User: How can a small helical protein grip a site made mostly of loops, where hydrophobic side chains sit among charges and exposed backbone? The target is an aldehyde oxidase/xanthine dehydrogenase second molybdopterin binding domain-containing protein from a Betaproteobacteria bacterium, and the binder is a 78-residue minibinder.

Target: MTSPVNVAFDLAGAETKIIPMNRWGYPAYGIGVKTGSALVEGTLDKVNRVPAIDVVWFTLNDEAGAPLAAVTGGIVDIQETPLEAMRITATGATSGNVMQTGGS

Starting binder: SLRNFAQLIRRALQLMAANLRDDDKALKEIAQLIQEAQNASTRKELKKVVKELLEIAKKYEFDKETKKKIEEVKKAAN

In silico complex, binder last:
């Protein structure tokens, strides 16, 4: 069993936040945006060990298999590769949560 | 369609990553291929991703579901 992840983000403007995920956890994620707009990307690199310029970020996919657009309002559920981290990019004031359920 | 082909490739890469969770080098290569597949604008570019996917597939053992998906990708590339 792995611990769930539930991390709030509250970005004041155009900025980026890296949120660690659990690579050993279940690779299903929730992204909820309360205000603003959040582009969410993922990586399989250990962001605390790999130089930032060498980290490979990729767009996530929605359930239809299209690139996940910037999330506004509500909750988007996605299934993905087992991510090491997500990167949240905002263009203006943006708040919400990212979630990963615990595995069994 | 080109989108369907890219999605099949990405699904195979997702399953491969799940099989290789403890192999940082393999996961780095898989992440690069995911990025390449999503940036591809032609079938030729996607076929190149498949070639690289298959090189990784030679190096490791995968479960039955993953092997099946890899074969589906090979078939779609022809």
């Amino acid at each position: 069993m792995t611990s769930p992840v539930n991390v709030a983000f509250d970005l004041a403007g155009a900025e980026t936040k890296i949120i660690p995920m659990n690579r050993w956890g279940y690779p299903a994620y929730g992204i909820g945006v309360k205000t603003g707009s959040a582009l969410v990307e993922g990586t399989l690199d250990k962001v605390n060990r790999v130089p930032a310029i060498d980290v490979v970020w990729f767009t996530l996919n929605d359930e239809a298999g299209a690139p996940l657009a910037a999330v506004t309002g509500g909750i988007v559920d996605i299934q993905e590769t087992p991510l090491e981290a997500m990167r949240i990019t905002a263009t203006g004031a943006t708040s919400g949560n990212v979630m990963q359920t615990g595995g069994s | 369609s080109l989108r369907n082909f890219a999605q099949l490739i990405r699904r195979a890469l997702q399953l491969m990553a799940a099989n290789l969770r403890d192999d940082d080098k393999a996961l780095k290569e898989i992440a690069q291929l995911i990025q390449e597949a999503q940036n591809a604008s032609t079938r030729k570019e996607l076929k190149k991703v498949v070639k690289e996917l298959l090189e990784i597939a030679k190096k490791y053992e995968f479960d039955k579901e993953t092997k099946k998906k890899i074969e589906e990708v090979k078939k779609a590339a022809n």

Model: It has to cover nonpolar surface while finding partners for the polar groups it buries. However plausible they seem, all structures and outcomes here are computed, not measured.

Initially, binder helix 1 runs past target Asn61, Glu80 and Thr81, the following loop meets target Arg23 and Trp24, and helix 2 lies across target Leu44, Val56 and Phe58. Residues are the binder's unless marked as the target's. Each trial modifies the incumbent, the best design so far, and is judged against it.

User: Do Arg10→Trp, Gln35→Ser and Gln38→Leu make the binder stick better?

Model: No, predicted binding is much worse, and no reliable pose emerges. Arg10 on helix 1 has a salt bridge to target Glu80 and hydrogen bonds to target Thr59 and Asn61. On helix 2, Gln35 hydrogen-bonds to the backbone of target Trp57, and Gln38 to target Thr59. Tryptophan lacks the charge, serine the reach and leucine the polar groups, so any could contribute.

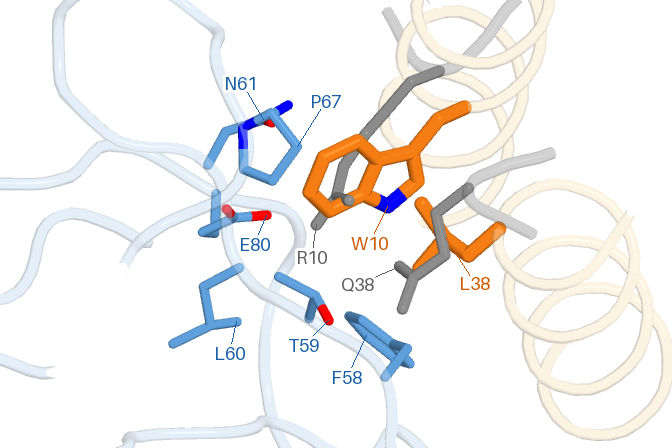
Arg10→Trp and Gln38→Leu near target Phe58, Thr59, Asn61 and Glu80, with old side chains gray, new ones orange and target residues blue. Throughout, dashed lines are the polar contacts of just the one model drawn; the discussion ignores those that don't recur across predictions.

User: How do Arg10→Met, Arg21→Gln and Lys28→Glu alter recognition?

Model: Predicted recognition worsens sharply, with no dependable placement. Methionine cannot keep Arg10's salt bridge, and the loop loses the arginine resting on target Trp24. Lys28 on helix 2 pairs with target Asp45, which glutamate would probably repel.

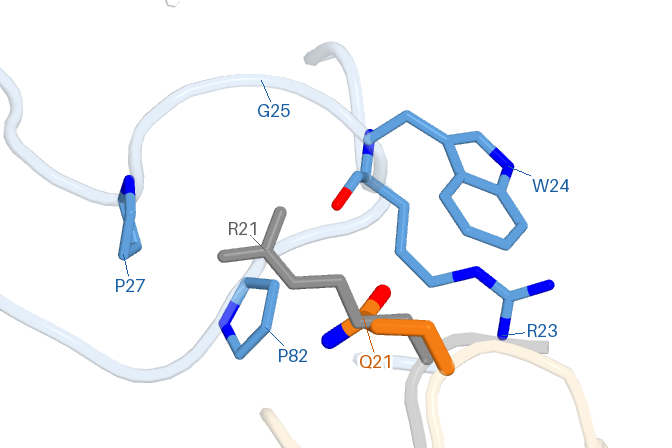
Arg21→Gln laid onto the incumbent's pose, near target Arg23 and Trp24.

User: Give a verdict on Arg3→Glu, Arg10→Trp and Asp24→Tyr: tighter, looser or the same?

Model: Looser, by prediction, and the pose is uncertain. Arg3 only grazes target Ala66, but the other replacements remove charges that pair with target Glu80 and Lys46, a likelier cause.

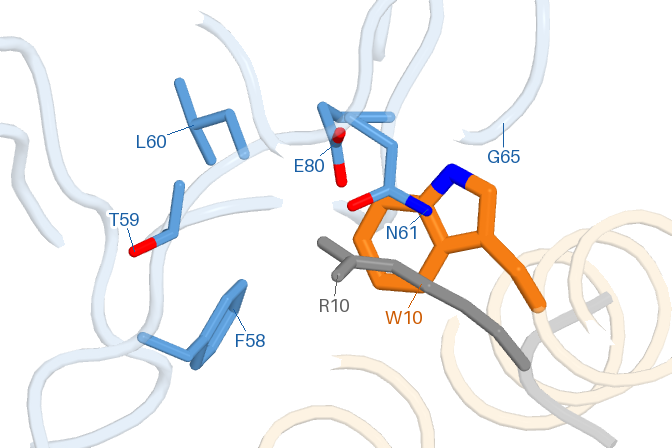
Arg10→Trp near target Thr59, Asn61 and Glu80.

User: Say whether Arg10→Tyr, Lys28→Phe and Gln35→Val raise binding.

Model: They don't; they lower predicted binding and leave the pose unresolved. The rings cannot form salt bridges with target Glu80 and Asp45, and valine's side chain cannot hydrogen-bond to target Trp57. Every trial so far replaces Arg10, but never alone, so its importance is only suspected.

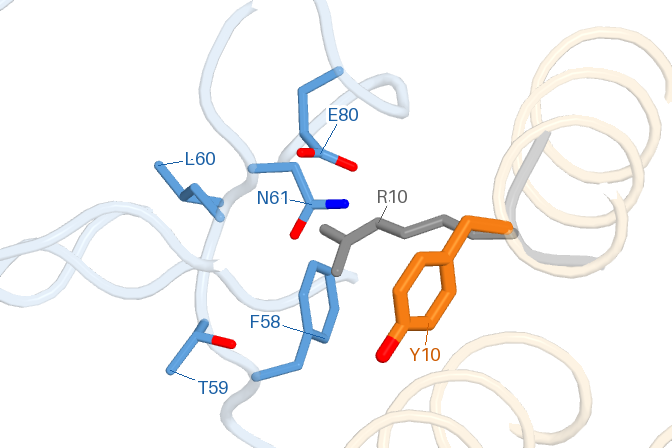
Arg10→Tyr laid onto the incumbent's pose, near target Thr59, Asn61 and Glu80.

User: What happens to binding with Gln7→Arg, Gln14→Arg and Gln35→Arg?

Model: Predicted binding increases, and this becomes the incumbent. On helix 1, Gln14's hydrogen bond to target Glu80 becomes a salt bridge, taken over from Arg10. Arg14 also lies against target Asn61 and Thr81 and hydrogen-bonds to target Gln79's backbone and, through its own backbone, to target Thr81. Arg7 loses glutamine's hydrogen bonds but still touches target Gly65, while Arg35 keeps the bond to target Trp57. Arg14 looks the likeliest contributor, though this trial cannot isolate it.

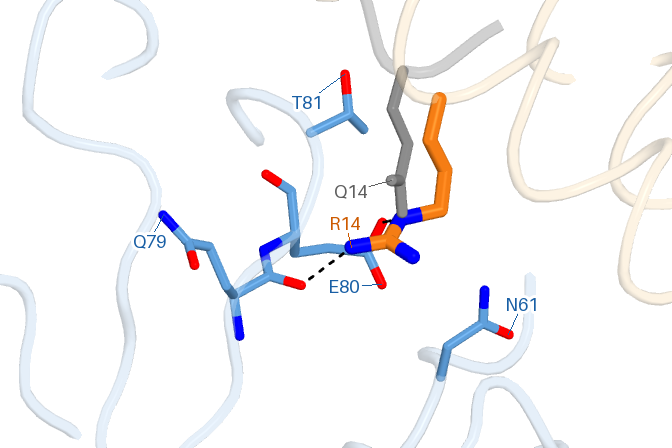
Gln14→Arg among target Asn61, Gln79, Glu80 and Thr81.

User: Do Arg7→Ile, Asp24→Asn and Arg35→Glu make it stick better?

Model: No, modelled binding is far worse, without a trustworthy pose. Isoleucine shortens the side chain touching target Gly65, asparagine removes the charge paired with target Lys46, and glutamate cannot donate a hydrogen bond to target Trp57's backbone. Their effects cannot be separated.

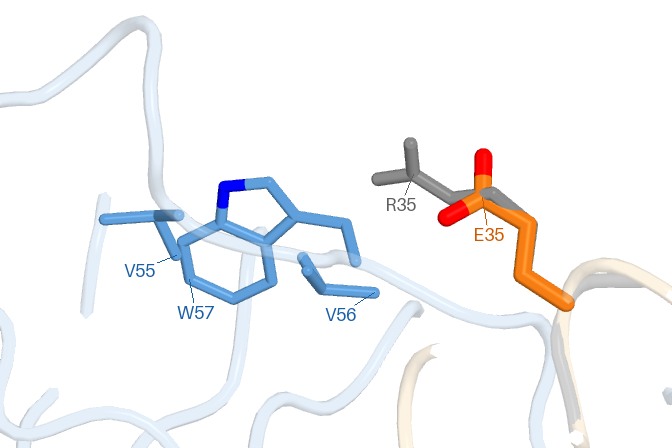
Arg35→Glu laid onto the incumbent's pose, near target Val56 and Trp57.

User: How does Leu27→Gln alter recognition?

Model: Predicted recognition worsens greatly, and the binder has no convincing placement. Leu27 on helix 2 nestles against target Arg23 and Leu44. Glutamine is similar in size but brings an amide that is costly to bury, so this spot probably needs a nonpolar side chain.

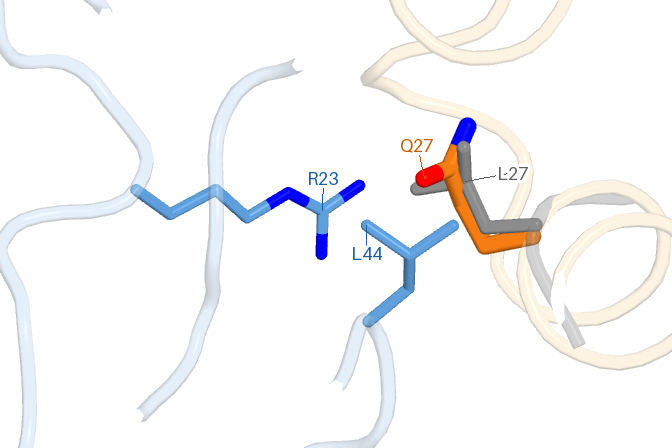
Leu27→Gln beside target Arg23 and Leu44.

User: And the verdict on Lys28→His?

Model: Much tighter, in the prediction, making this the incumbent. Lysine's salt bridge to target Asp45 and hydrogen bond to target Asp54's backbone give way to a histidine that both hydrogen-bonds to and rests against target Asp45. A compact, less flexible polar ring may fit better here. Elsewhere, Arg7 gains a bond to target Ala64's backbone and Asp24 settles against target Lys46, while Arg35 loses its bond to target Trp57.

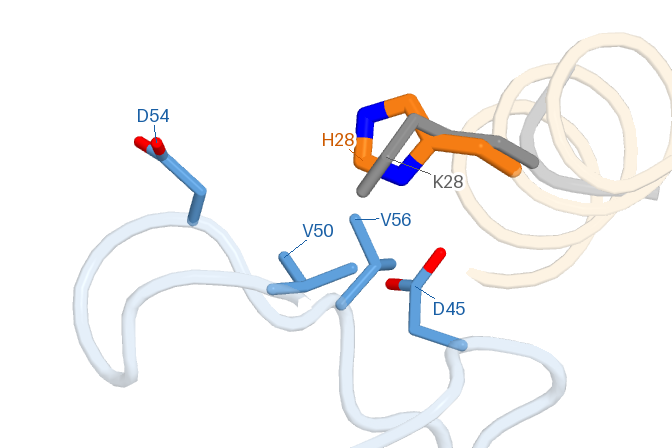
Lys28→His near target Asp45, Asp54 and Val56.

User: Say whether Arg21→Leu, Asp23→Asn and Glu55→Lys raise binding.

Model: They don't; predicted binding falls. Leu21 removes a positive charge near target Arg23, keeps the contact with target Trp24 and adds packing on target Arg23 and Pro82. Ala17 loses a backbone bond to target Arg23, but Leu21 gains one. Neither position 23 in the loop nor 55 on helix 3 steadily touches the target, so the contacts leave the loss unexplained.

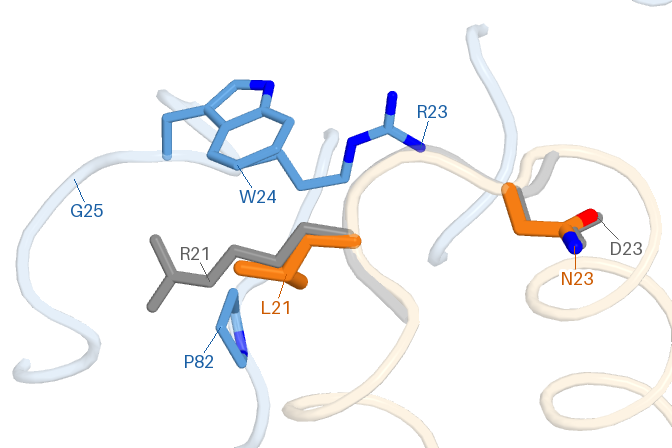
Arg21→Leu and Asp23→Asn near target Arg23, Trp24 and Pro82.

User: What happens with Arg14→Thr, Leu20→Arg and Gln32→Lys?

Model: Predicted binding stays about level, so the incumbent stands. Thr14 hydrogen-bonds to target Thr81 but gives up target Glu80, whose salt bridge returns to Arg10, perhaps compensating. Position 20 loses its faint touch on target Arg23, and Lys32 only brushes target Val56, where glutamine packs.

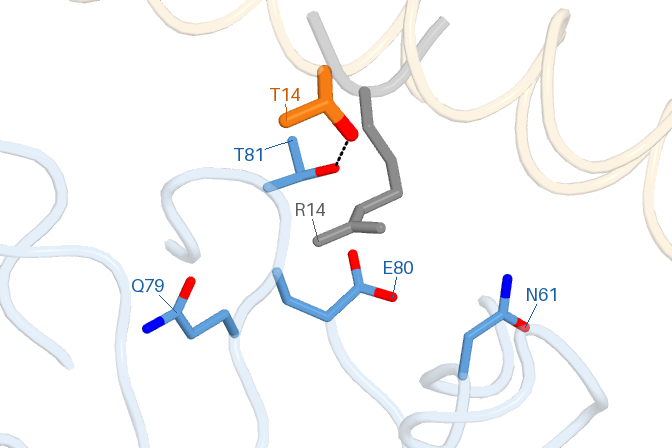
Arg14→Thr near target Glu80 and Thr81.

User: Do Arg10→Gly, Arg21→Leu and Glu36→Arg make it stick better?

Model: Yes, predicted binding improves, and all three pass into the new incumbent. With Arg14 holding target Glu80, Arg10 only skims the surface, which may be why glycine is tolerated. Leu21 keeps the packing on target Trp24 without placing a like charge beside target Arg23. Position 36 makes no lasting contact, and Arg7 swaps its bond to target Ala64 for packing on target Ala66. Charge relief is plausible, but Leu21 also appears in a losing combination, so credit remains unassigned.

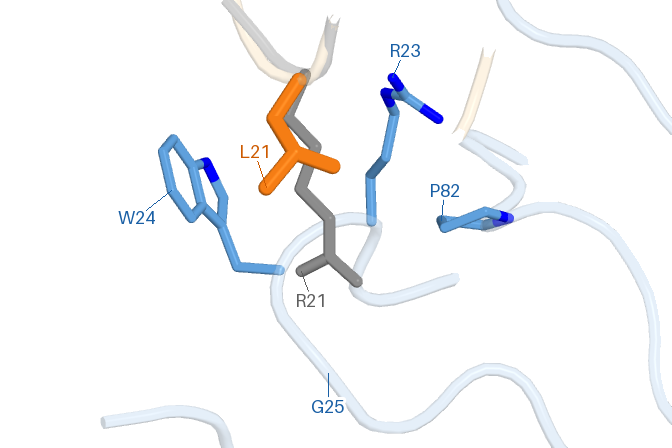
Arg21→Leu near target Arg23 and Trp24.

User: How does Arg14→Asp alter recognition?

Model: Predicted recognition worsens. In this incumbent, Arg14 pairs with target Glu80, lies along target Thr81, and hydrogen-bonds to target Thr81 and the backbone of target Thr59. Aspartate merely touches target Glu80, acid against acid, and Arg10 is no longer there to step in.

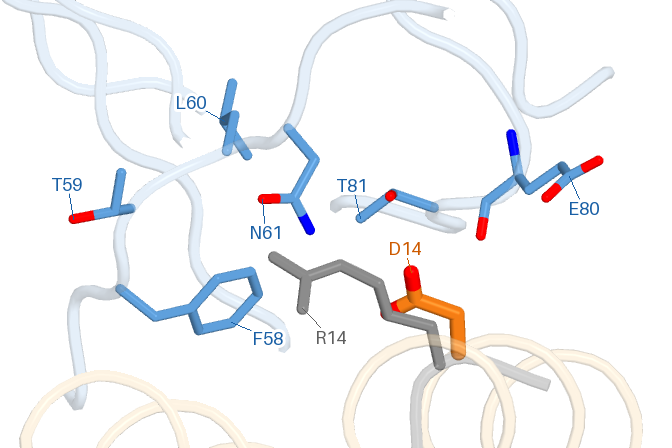
Arg14→Asp near target Thr59, Glu80 and Thr81.

User: Tighter, looser or the same with Arg14→Leu, Leu20→Glu and Asp24→Glu?

Model: Much looser, as modelled. Leu14 abandons arginine's polar partners and sits on target Leu44 and Phe58, suggesting a shifted pose. Glu20 loses the backbone bond to target Arg23, and Glu24 moves its salt bridge from target Lys46 to target Arg49. Arg11 picks up target Glu80, but that does not rescue the design.

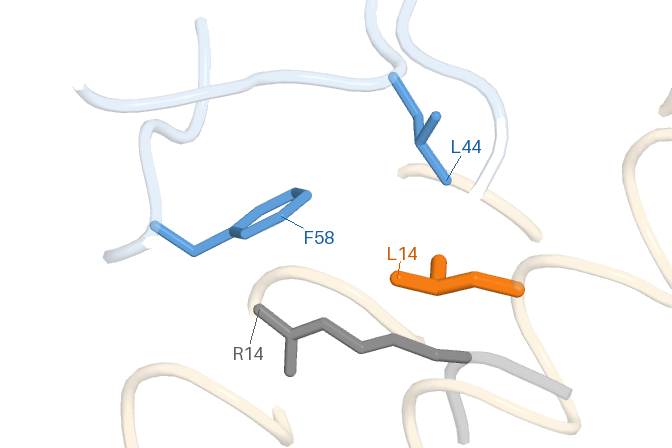
Arg14→Leu near target Leu44 and Phe58, with the old binder laid onto the new pose.

User: Say whether Arg14→Ser, His28→Phe and Gln38→Ser raise binding.

Model: They don't; predicted binding drops steeply, with no credible pose. Ser14 cannot pair with target Glu80, Phe28 cannot hydrogen-bond to target Asp45, and Ser38 is probably too short to reach target Thr59.

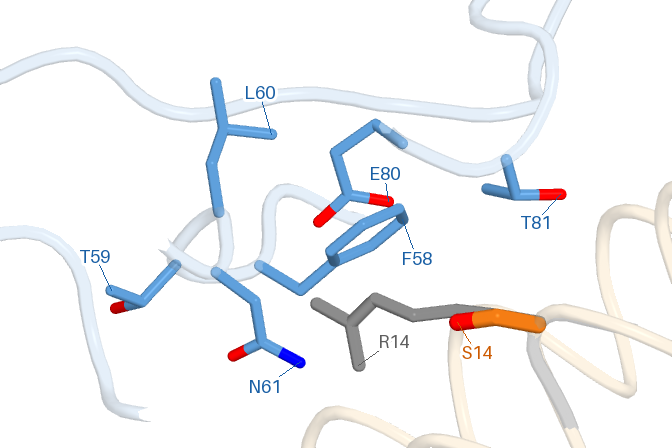
Arg14→Ser laid onto the incumbent's pose, near target Thr59, Glu80 and Thr81.

User: What happens with Ala18→Ser, Gln32→Asn and Arg35→Tyr?

Model: Predicted binding stays roughly put, and the incumbent remains. Ala18's packing on target Pro82 fades to a light touch with serine, as does the packing of positions 32 and 35 on target Val56. Tyr35 also grazes target Trp57 and Phe58. These contacts appear forgiving.

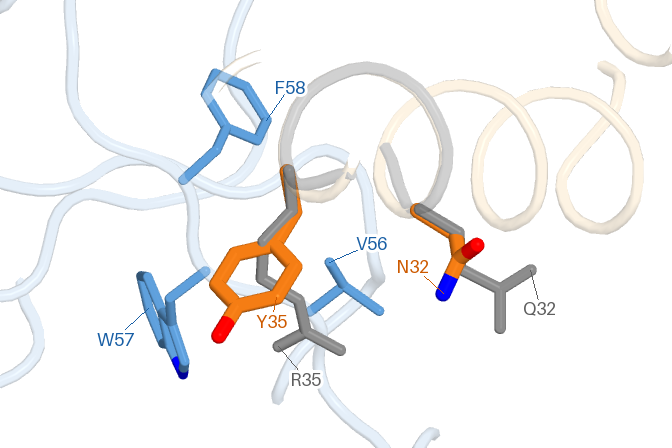
Arg35→Tyr and Gln32→Asn near target Val56, Trp57 and Phe58.

User: Do Arg14→His, His28→Leu and Gln38→Ser make it stick better?

Model: No, predicted binding is far worse, and the placement is unreliable. Histidine is shorter than arginine and mostly neutral, a poor substitute beside target Glu80. Leu28 cannot hydrogen-bond to target Asp45, and Ser38 again shortens the reach toward target Thr59. Any of these may matter.

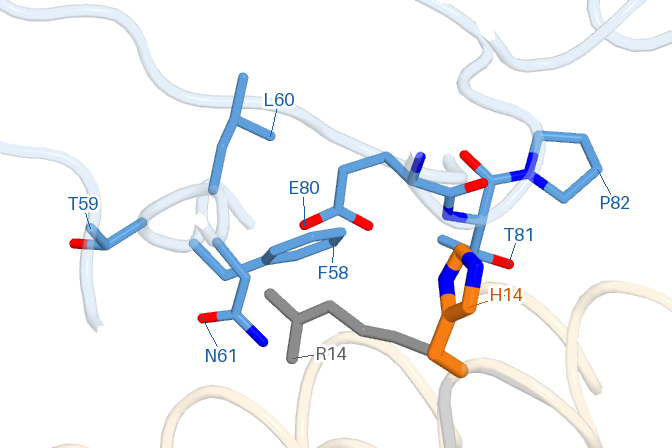
Arg14→His laid onto the incumbent's pose, near target Thr59, Glu80 and Thr81.

User: How does Arg14→Ser alone alter recognition?

Model: Predicted recognition worsens greatly. Serine retains the contacts with target Thr81 but loses target Glu80 and Thr59, and Arg7 slips off target Ala66. This replacement suffices for a large loss, so the earlier combination containing it says little about positions 28 and 38. The contacts don't explain why serine costs more than aspartate.

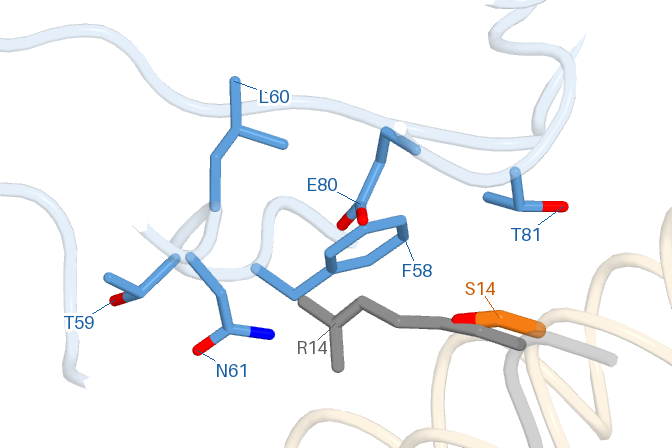
Arg14→Ser near target Thr59, Glu80 and Thr81.

User: What is the verdict on Asp24→Glu alone?

Model: About the same, by prediction, so Asp24 stays. The longer acid still lies against target Lys46 but pairs with target Arg49, apparently an even trade, and Leu21 gains a backbone bond to target Arg23. The earlier loss involving Glu24 therefore more likely stems from Leu14 or Glu20.

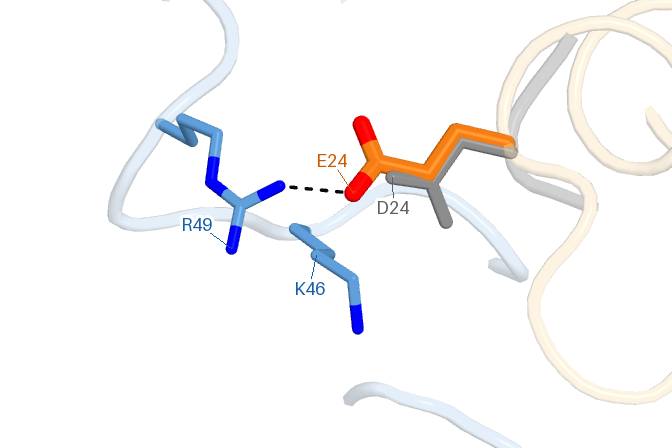
Asp24→Glu near target Lys46 and Arg49.

User: Say whether Ala18→Lys raises binding.

Model: It doesn't; predicted binding is essentially flat, and Ala18 stays. Both side chains rest on target Pro82, and lysine's extra length and charge find no new partner.

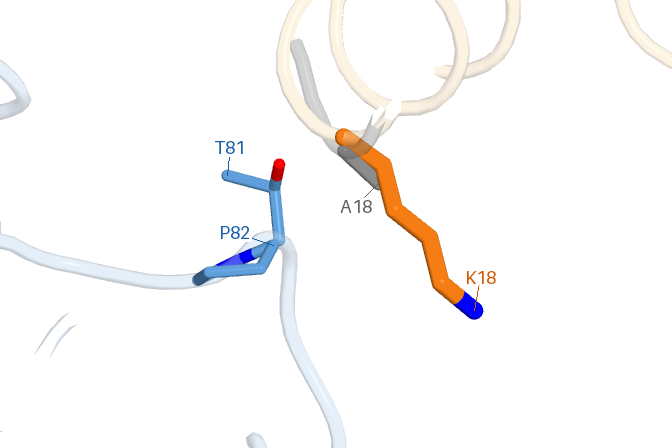
Ala18→Lys beside target Thr81 and Pro82.

User: Which design comes out best, and what does this target want from a binder?

Model: The best carries Gln7→Arg, Arg10→Gly, Gln14→Arg, Arg21→Leu, Lys28→His, Gln35→Arg and Glu36→Arg. Its predicted binding is far better than the starting design's, and its interface is modelled with confidence.

Final binder: SLRNFARLIGRALRLMAANLLDDDKALHEIAQLIRRAQNASTRKELKKVVKELLEIAKKYEFDKETKKKIEEVKKAAN

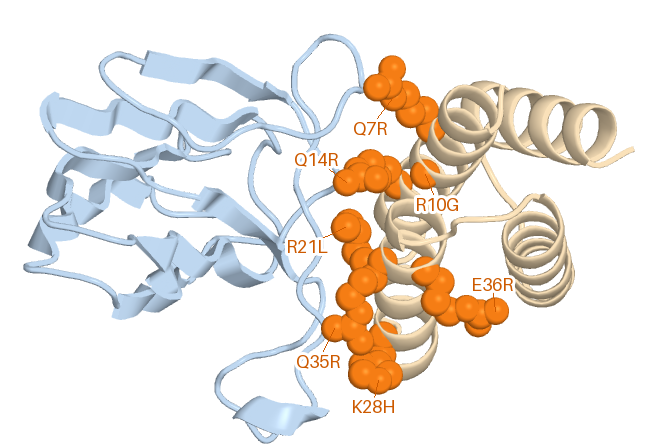
The final complex, with the target pale blue, the binder pale orange and side chains that differ from the start as orange spheres.

The predictions favor a nonpolar center with polar anchors around it. Leu27, Ile30, Ala31 and Ile34 cover target Leu44, Val56 and Phe58, though only Leu27 is tested. Helix 1 needs a long, positive side chain for target Glu80, best supplied by Arg14, which also reaches target Thr59. Histidine is strongly preferred to lysine at position 28, beside target Asp45.

Either acid serves at position 24, facing target Lys46 and Arg49. On weaker evidence, the predictions also favor Leu21 against target Trp24 and a hydrogen-bonding Gln38 at target Thr59. Positions 18, 32 and 35 tolerate some variety. They argue against putting a polar side chain at position 27, and against giving up Arg14, especially when Arg10 is absent and cannot take its place at target Glu80.